# Designing a minibinder against a virion morphogenesis protein

The target is a virion morphogenesis protein.

Target sequence: MAKLGSRLIGDWDKLENALRNAGNKIDEAATKAAGQAGFLLVKRIKEGIKSQAPAGQKFEPIGALTAWKKGSTKALMDSGGLVRSITWKRVRGGVWIGTNYRSKKGVNIARVHEKGATIEVTDAMRKGFVAVIGRRIKKTTKYIRIPARPFISPIMNDKKTIQEAKILYCKAIKEVFRK

Starting minibinder: MWYRYELAGSKKELYAHIIFGAKLAVYGEDALSTEDYLKTLDFFMSKSDEEAEKEFIKKLKEILNSSN

This is the structural model for those sequences.
């Protein structure tokens, strides 16, 4: 058994090695877990849209004009392009979750639904509504409100889902520290 | 529209992960649960940066001493 000074030196060396190795192992664990967490978060976002209630938060029903233009009564389900575009990308220490999906006019569709929008009623919109619905938009109606239907932020703020992502990291740490 | 989720983005998270890893190395994989991980993480995240570092050093020394 080493003398008093040797024991303290041994503890310092063990501490220093643990700290040096831990940085590398934490980076390895983060890399392993990032893809798994990304997949989990994207899956939950898509499930939330399909259920019309991300993390239990029901979407408001869509209006008649919007339902007709989309060919669907379900919000955010127009052609499925938005849902299919939701993805993840690995970054240092984590993941980016989101989409770059845009309308034909270049509008970021995810932003419109996440934040809501107010659209001025144009003469073209009035003509289109009459031609399709058979009724006029009231002359006093100057704006149409698209209510916010958050579909990413409810998942990113959902305690249960975030805890599951943390558990994936825990499992990755266990695996890399076993070695 | 993009949101960031960070897995190990702060010093406090790093402290928690190193302490958890050190316990795994000393006590074995089966001695620690996912609940132990979450508790360790919450412990360090509840502290100021100064207190988290102090607790990190204290707990790491305790783990090393228990391995003797």
């Amino acid at each position: 058994m080493a003398k008093l000074g040797s024991r303290l030196i041994g503890d310092w060396d063990k501490l220093e090695n643990a700290l040096r190795n831990a940085g590398n192992k934490i980076d390895e664990a983060a890399t392993k877990a990032a893809g798994q967490a990304g997949f989990l978060l994207v899956k939950r976002i898509k499930e939330g849209i399909k259920s019309q209630a991300p993390a239990g938060q029901k979407f408001e029903p869509i209006g008649a004009l919007t339902a007709w233009k989309k060919g669907s009564t379900k919000a955010l389900m127009d052609s499925g392009g938005l849902v299919r575009s939701i993805t993840w990308k690995r970054v240092r220490g984590g993941v980016w979750i989101g989409t770059n999906y845009r309308s034909k006019k270049g509008v970021n569709i995810a932003r419109v639904h996440e934040k809501g929008a107010t659209i001025e009623v144009t003469d073209a919109m009035r003509k289109g509504f009459v031609a399709v619905i058979g009724r006029r938009i009231k002359k006093t109606t100057k704006y149409i409100r698209i209510p916010a239907r958050p579909f990413i932020s409810p998942i990113m703020n959902d305690k249960k889902t975030i805890q599951e992502a943390k558990i994936l990291y825990c499992k990755a740490i266990k695996e890399v520290f076993r070695k | 529209m993009w949101y960031r989720y960070e897995l190990a983005g702060s010093k406090k998270e790093l402290y928690a992960h190193i302490i958890f890893g050190a316990k795994l190395a000393v006590y074995g994989e089966d001695a620690l649960s996912t609940e132990d991980y979450l508790k360790t993480l919450d412990f360090f995240m509840s502290k100021s940066d100064e207190e988290a570092e102090k607790e990190f050093i204290k707990k790491l020394k305790e783990i090393l001493n228990s391995s003797n």

No binding was measured; every structure and outcome here is a computed prediction.

## The binder's strand and neighbouring helices

Q: What do M1V, G21D and L24S do to the starting design, our first reference?

A: They are expected to hurt badly, and no reliable binding pose emerges. In the reference, binder Met1 lies against target Arg111, Glu114 and Lys115, and binder Leu24 against target Lys174 and Phe177. Shortening both may sacrifice packing, while G21D puts a charge near Phe177.

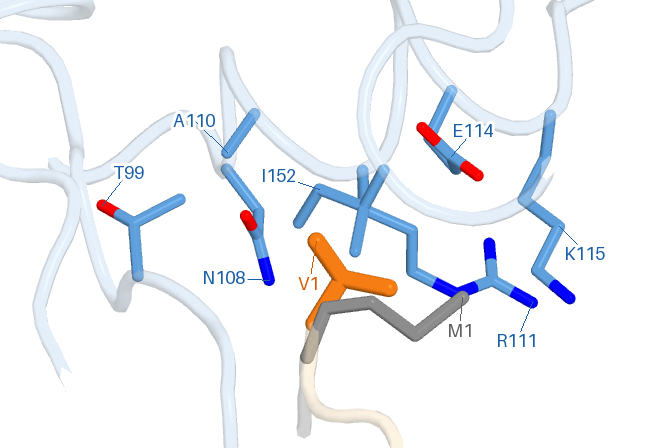
M1V near target Arg111, Glu114 and Lys115, with the old side chain gray, the new one orange and target residues blue. The close-ups each come from a single predicted structure, whose polar contacts are dashed; only those that persist from model to model count as bonds in the text.

Q: How does a variant with R4D, T34I and Y37K fare?

A: It is far inferior by the score, with no dependable pose. Binder Arg4 had rested on target Trp96 and hydrogen-bonded to the backbone of Arg92, a donor role aspartate cannot fill. In helix 2, binder Thr34 and Tyr37 had touched target Cys170. Lysine at 37 might also repel target Lys166.

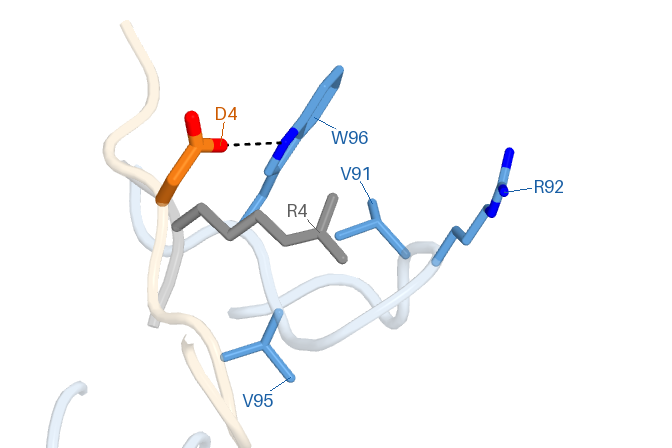
R4D beside target Arg92 and Trp96.

Q: What about M1K, W2V and L7E?

A: These are expected to hurt greatly, leaving the pose uncertain. Binder Trp2 covers target Thr87 and the stretch from Trp96 to Asn100, far more than valine could span. The other edits plausibly put charges in awkward places: lysine near target Arg111 and Lys115, and glutamate where binder Leu7 meets target Ala33, Ala34 and Tyr169.

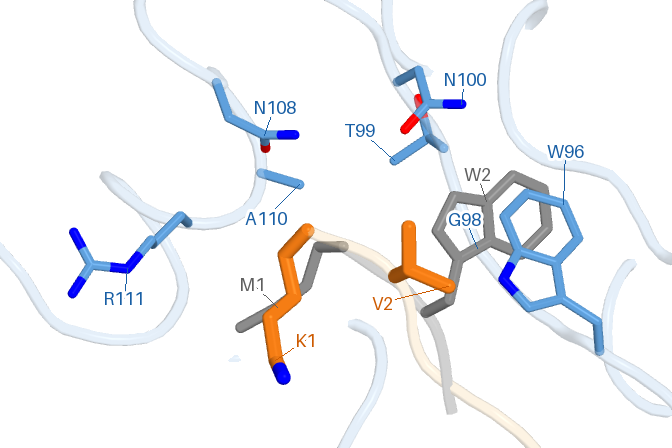
M1K and W2V with target Trp96, Asn100 and Arg111.

Q: What follows from Y3F, Y5F and E29D?

A: This variant is superior by the score and becomes the reference, so all three edits carry forward. Binder Phe3 and Phe5 keep the backbone hydrogen bonds that pair their strand with target Ile97 and Val95. Phe5 still packs against target Leu41, Val95, Ile162 and Ala165, and adds Ala37 and Tyr169. Such a greasy pocket may prefer a ring without a hydroxyl, though no edit is tested alone. The gain comes despite binder position 3 losing its hydrogen bond to target Glu114, and position 29 its salt bridge to target Arg178.

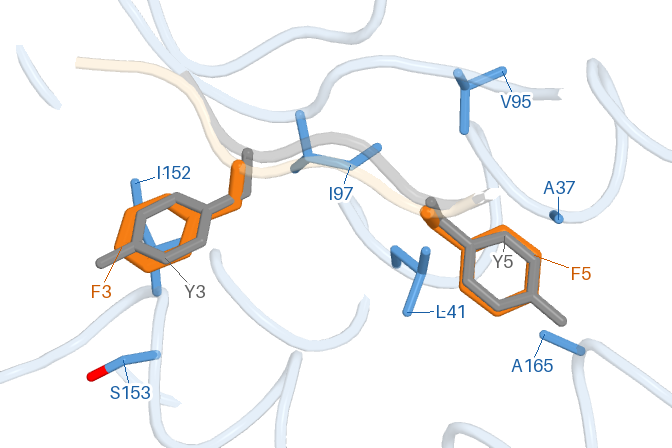
Y5F and Y3F among target Ala37, Leu41, Val95 and Ile152.

## Helix 1 and the loop before it

Q: Where do H17F, L24M and M45E lead?

A: To a variant far inferior by the score, whose placement is unresolved. Binder His17 had contacted target Ile26 and Ile173, and binder Leu24 had contacted target Ile173, Lys174 and Phe177. Binder Met45 has no steady contact, so any effect there may be indirect. The contacts cannot identify the cause.

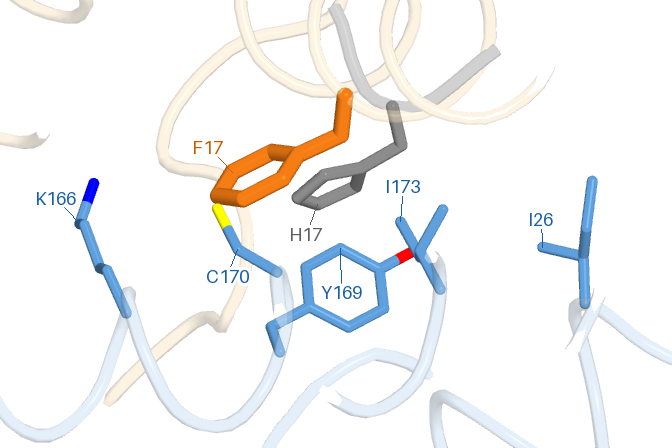
H17F near target Ile26, Tyr169 and Ile173.

Q: How do the conservative edits L7I, Y27F and N65Q compare?

A: They are expected to hurt severely, and the model finds no trustworthy pose. Of these binder positions, only Leu7 steadily touches the target, at Lys166 and Tyr169. Isoleucine branches closer to the backbone and might strain the loop, but the contacts hardly explain so large a loss.

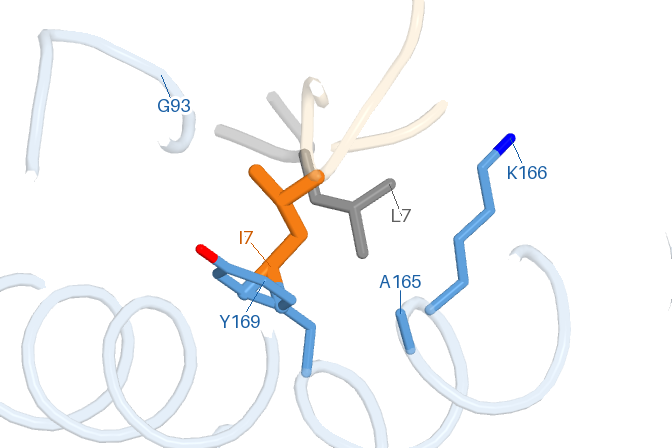
L7I beside target Gly93, Lys166 and Tyr169.

Q: What happens with F5S, L7Y and Y37R?

A: By the score the variant is greatly inferior, again without a credible pose. Serine would leave the nonpolar pocket of binder Phe5 mostly empty. Tyrosine may crowd the loop, and arginine at binder position 37 brings positive charge toward target Lys166.

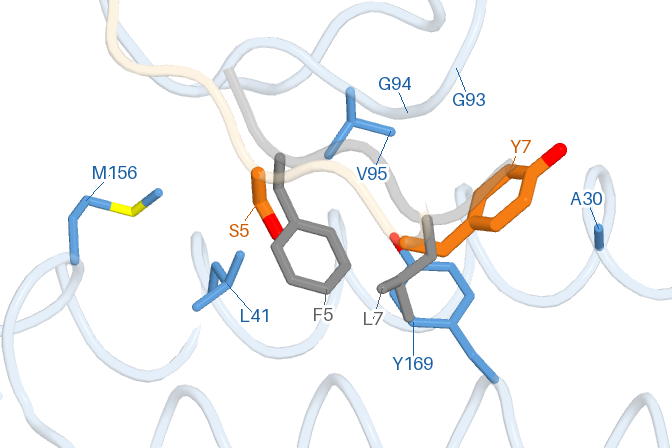
F5S and L7Y with target Leu41, Val95 and Tyr169.

Q: And L7I combined with R4E and A25M?

A: This combination is expected to hurt considerably. Binder Glu4 stays on target Trp96, and binder Met25 settles against target Phe177. Binder Ile7 trades target Lys166 for Ala30, Ala34 and Gly94, and makes a backbone hydrogen bond to Gly93. Binder Glu6 and Leu38 lose their holds on target Gly93 and Lys166, respectively. Added contacts evidently do not guarantee a better design.

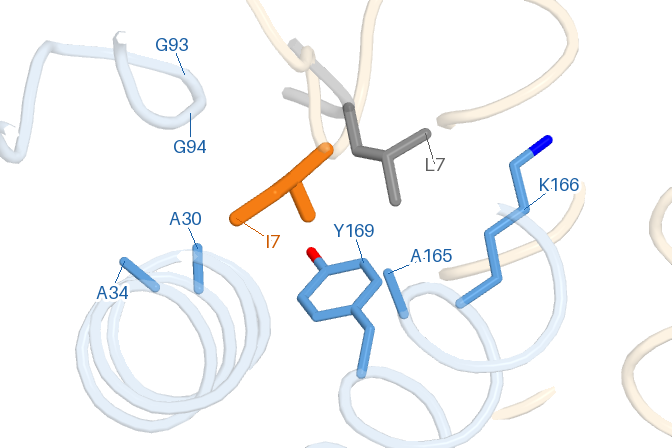
L7I among target Ala30, Ala34, Gly93 and Tyr169.

## Along the paired strand and into the loop

Q: What is the effect of F3L, A25V and K61E?

A: The result is far inferior by the score. Binder Leu3 keeps the ring's partners, target Ile152, Ser153 and Met156, and binder Val25 packs against target Phe177. Binder position 61 stays clear of the target, while binder Leu60 loses target Leu15. Leucine may fill its site less well than phenylalanine, but these small contact changes leave the drop unexplained.

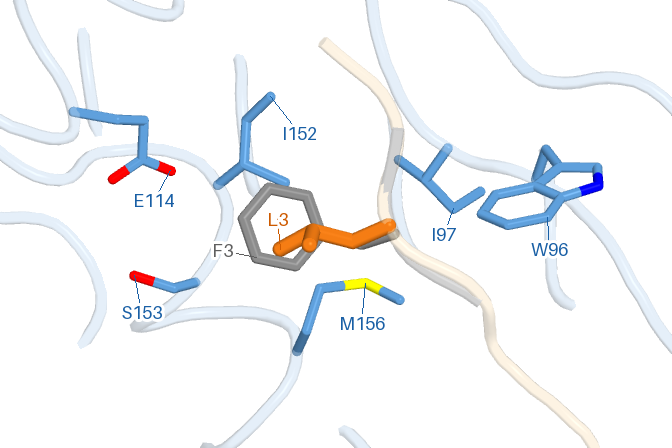
F3L against target Ile152, Ser153 and Met156.

Q: How do F5H, A25L and N65Y turn out?

A: They are expected to hurt. Binder His5 keeps the strand pairing and reaches target Met156, but lets go of Ala37, Ala165 and Tyr169. A smaller, more polar ring probably suits this pocket less. Binder Leu25 packs on target Ala18 and Phe177, while binder Tyr65 finds no steady partner.

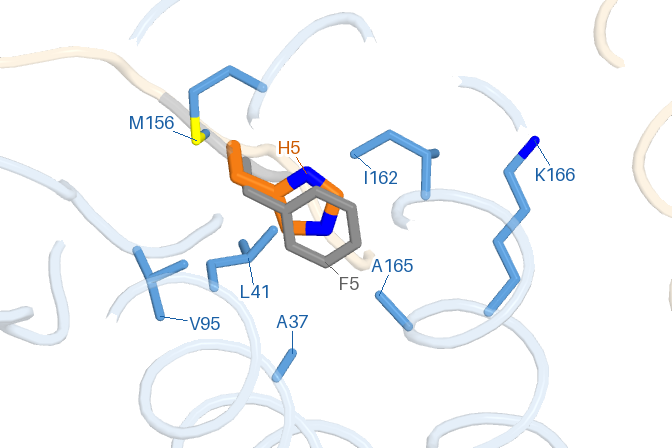
F5H among target Ala37, Leu41, Val95 and Met156.

Q: What comes of W2Q, F3A and E6M?

A: The variant is inferior by the score. Binder Gln2 touches and hydrogen-bonds to target Trp96 but gives up the rest of tryptophan's footprint. Binder Ala3 retains its backbone bond while losing target Ile152 and Ser153. Binder Met6 adds target Val91 and Gly94, apparently too little to replace the two rings.

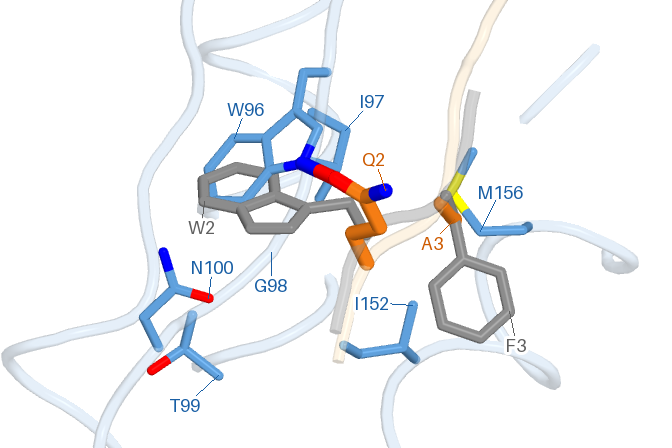
W2Q and F3A with target Trp96, Asn100, Ile152 and Met156.

Q: Where do L7R, L14M and L60I leave the design?

A: Far inferior by the score. Binder Arg7 forms a salt bridge with target Asp27 and touches Ala30, Thr31 and Tyr169, but leaves Lys166. Binder Met14 only grazes Asp27, and binder Ile60 keeps target Leu19 while losing Leu15. The salt bridge may not repay the cost of placing a charge among largely nonpolar neighbours.

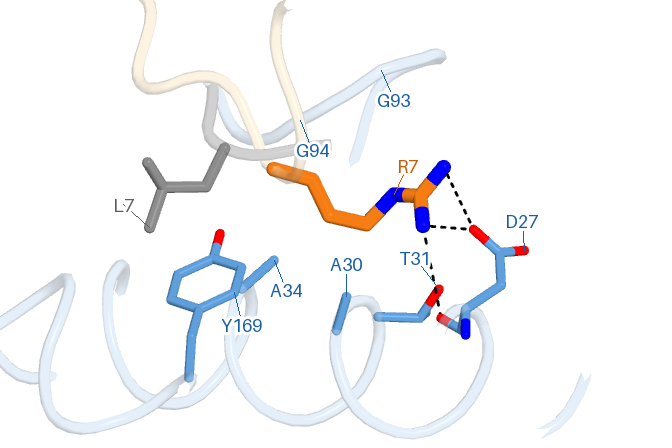
L7R near target Asp27, Ala30, Thr31 and Tyr169.

Q: What do F5Y, S33T and L41M bring?

A: They are expected to hurt. With the hydroxyl restored, binder Tyr5 loses target Ala37, consistent with a pocket that prefers phenylalanine. However, binder Met41 also has only a glancing contact with target Lys166, where leucine had packed, so the cause remains open. Binder position 33 stays peripheral.

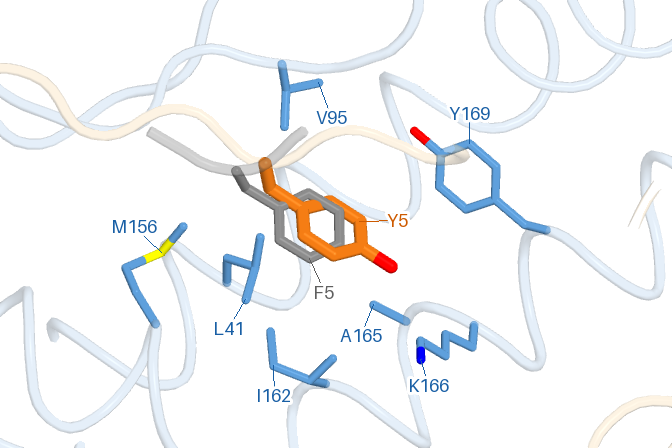
F5Y among target Leu41, Val95, Ile162 and Tyr169.

Q: How does the design respond to W2Y, L7I and Y37I?

A: It becomes much inferior by the score, and the pose shifts. Binder Tyr2 loses target Thr87 and Asn100, including the hydrogen bond to the latter. Binder Ile7 exchanges target Lys166 for Ala34, and binder Ile37 leaves Lys166 and Cys170, just brushing Ile167. A new salt bridge from binder Glu13 to Lys166 seems insufficient to offset the lost aromatic packing.

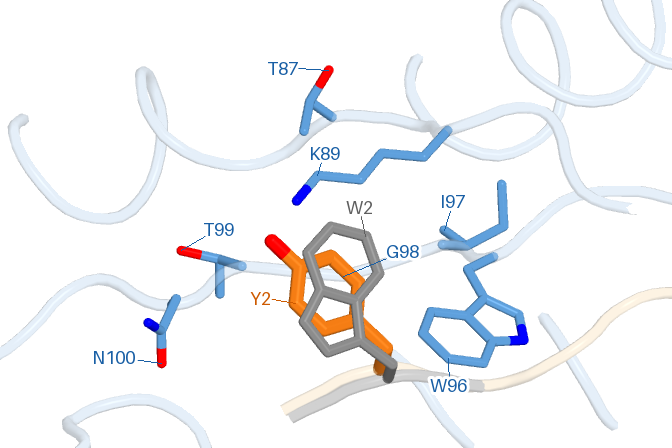
W2Y beside target Thr87, Trp96 and Asn100.

## Both sides of the target's Lys166 helix

Q: What results from H17F, K23L and L24M?

A: The variant is far superior by the score and becomes the reference, carrying all three edits. The pose shifts. Binder Phe17 lies on target Lys166, Tyr169 and Cys170 instead of Ile26 and Ile173, while binder Met24 meets target Cys170, Lys171 and Lys174. These nonpolar side chains plausibly suit the carbon-rich stems of the lysines. Binder Leu7 also gains target Ala30 and Ala33.

H17F and L24M fared very poorly alongside M45E, so their value depends on context. Binder Leu23 has no steady target contact and might act through the binder's fold, but we cannot separate adding K23L from omitting M45E.

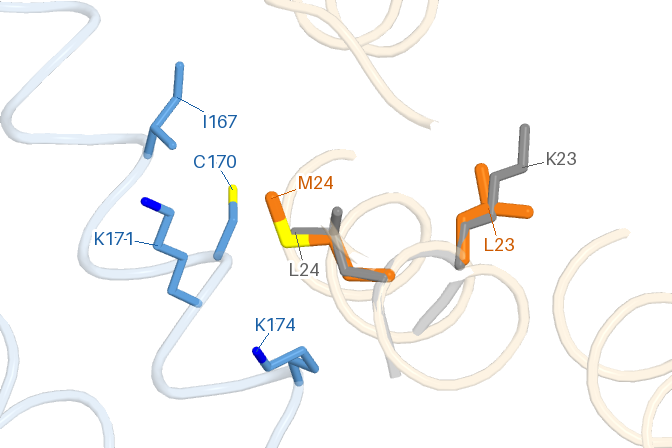
L24M and K23L near target Cys170, Lys171 and Lys174, with the old binder laid onto the new pose.

Q: What do F5A, A22V and L38M do to this reference?

A: They are expected to hurt greatly. Binder Ala5 keeps its backbone bond to target Val95 but loses all the ring's packing, and nearby binder Leu7 slips off target Ala30, Ala33 and Ala34. Binder Val22 loosens from target Phe177, and binder Met38, like leucine, skims target Gln163. The emptied pocket is the likeliest cause.

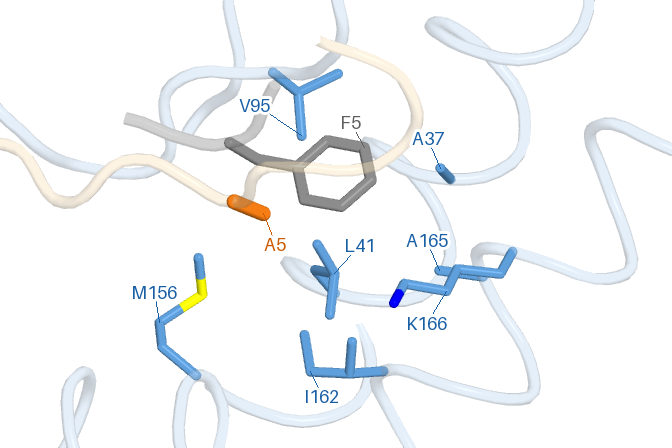
F5A among target Ala37, Leu41, Val95 and Ile162.

## What the target wants

The best design carries Y3F, Y5F, H17F, K23L, L24M and E29D. It is far superior to the start by the score, with a confidently predicted interface.

Final sequence: MWFRFELAGSKKELYAFIIFGALMAVYGDDALSTEDYLKTLDFFMSKSDEEAEKEFIKKLKEILNSSN

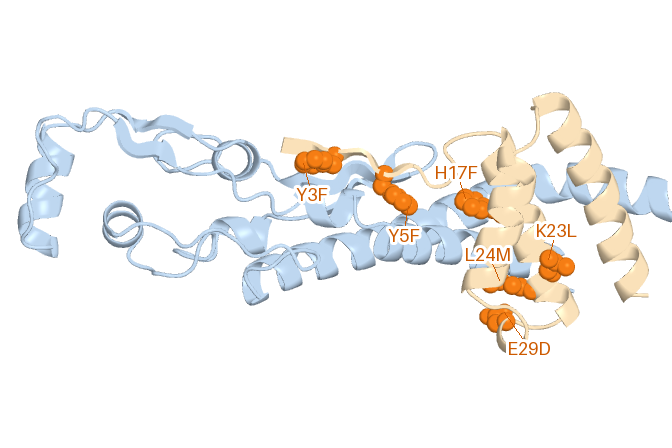
The final complex, with the target pale blue, the binder pale orange and side chains that differ from the start as orange spheres.

The predictions favor a binder strand that pairs with target Val95, Ile97 and Thr99 and presents large side chains. Binder Met1 lies along target Arg111 to Lys115, Trp2 spreads over target Trp96 to Asn100, and Arg4 reaches the backbone of target Arg92. Binder Phe3 covers target Ile152 and Met156, and Phe5 fills the pocket around target Leu41 and Ile162. Leucine is favored at binder position 7, by target Ala30, Ala34 and Tyr169.

On the target's helix, the predictions favor nonpolar packing around Cys170 from binder Phe17, Phe20, Met24 and Tyr37, with binder Leu23 retained as part of the same design. Binder Ile18, Ala22, Ala25, Leu60 and Leu64 gather around target Phe177, and binder Glu13 and Asp29 form salt bridges with target Lys166 and Lys174.

They disfavor shrinking the rings at binder positions 2, 3 and 5, adding polarity at 5, putting acids at 4, replacing Leu7 or Tyr37, and enlarging Ala25. Because every variant combines edits, these preferences are inferences rather than isolated effects.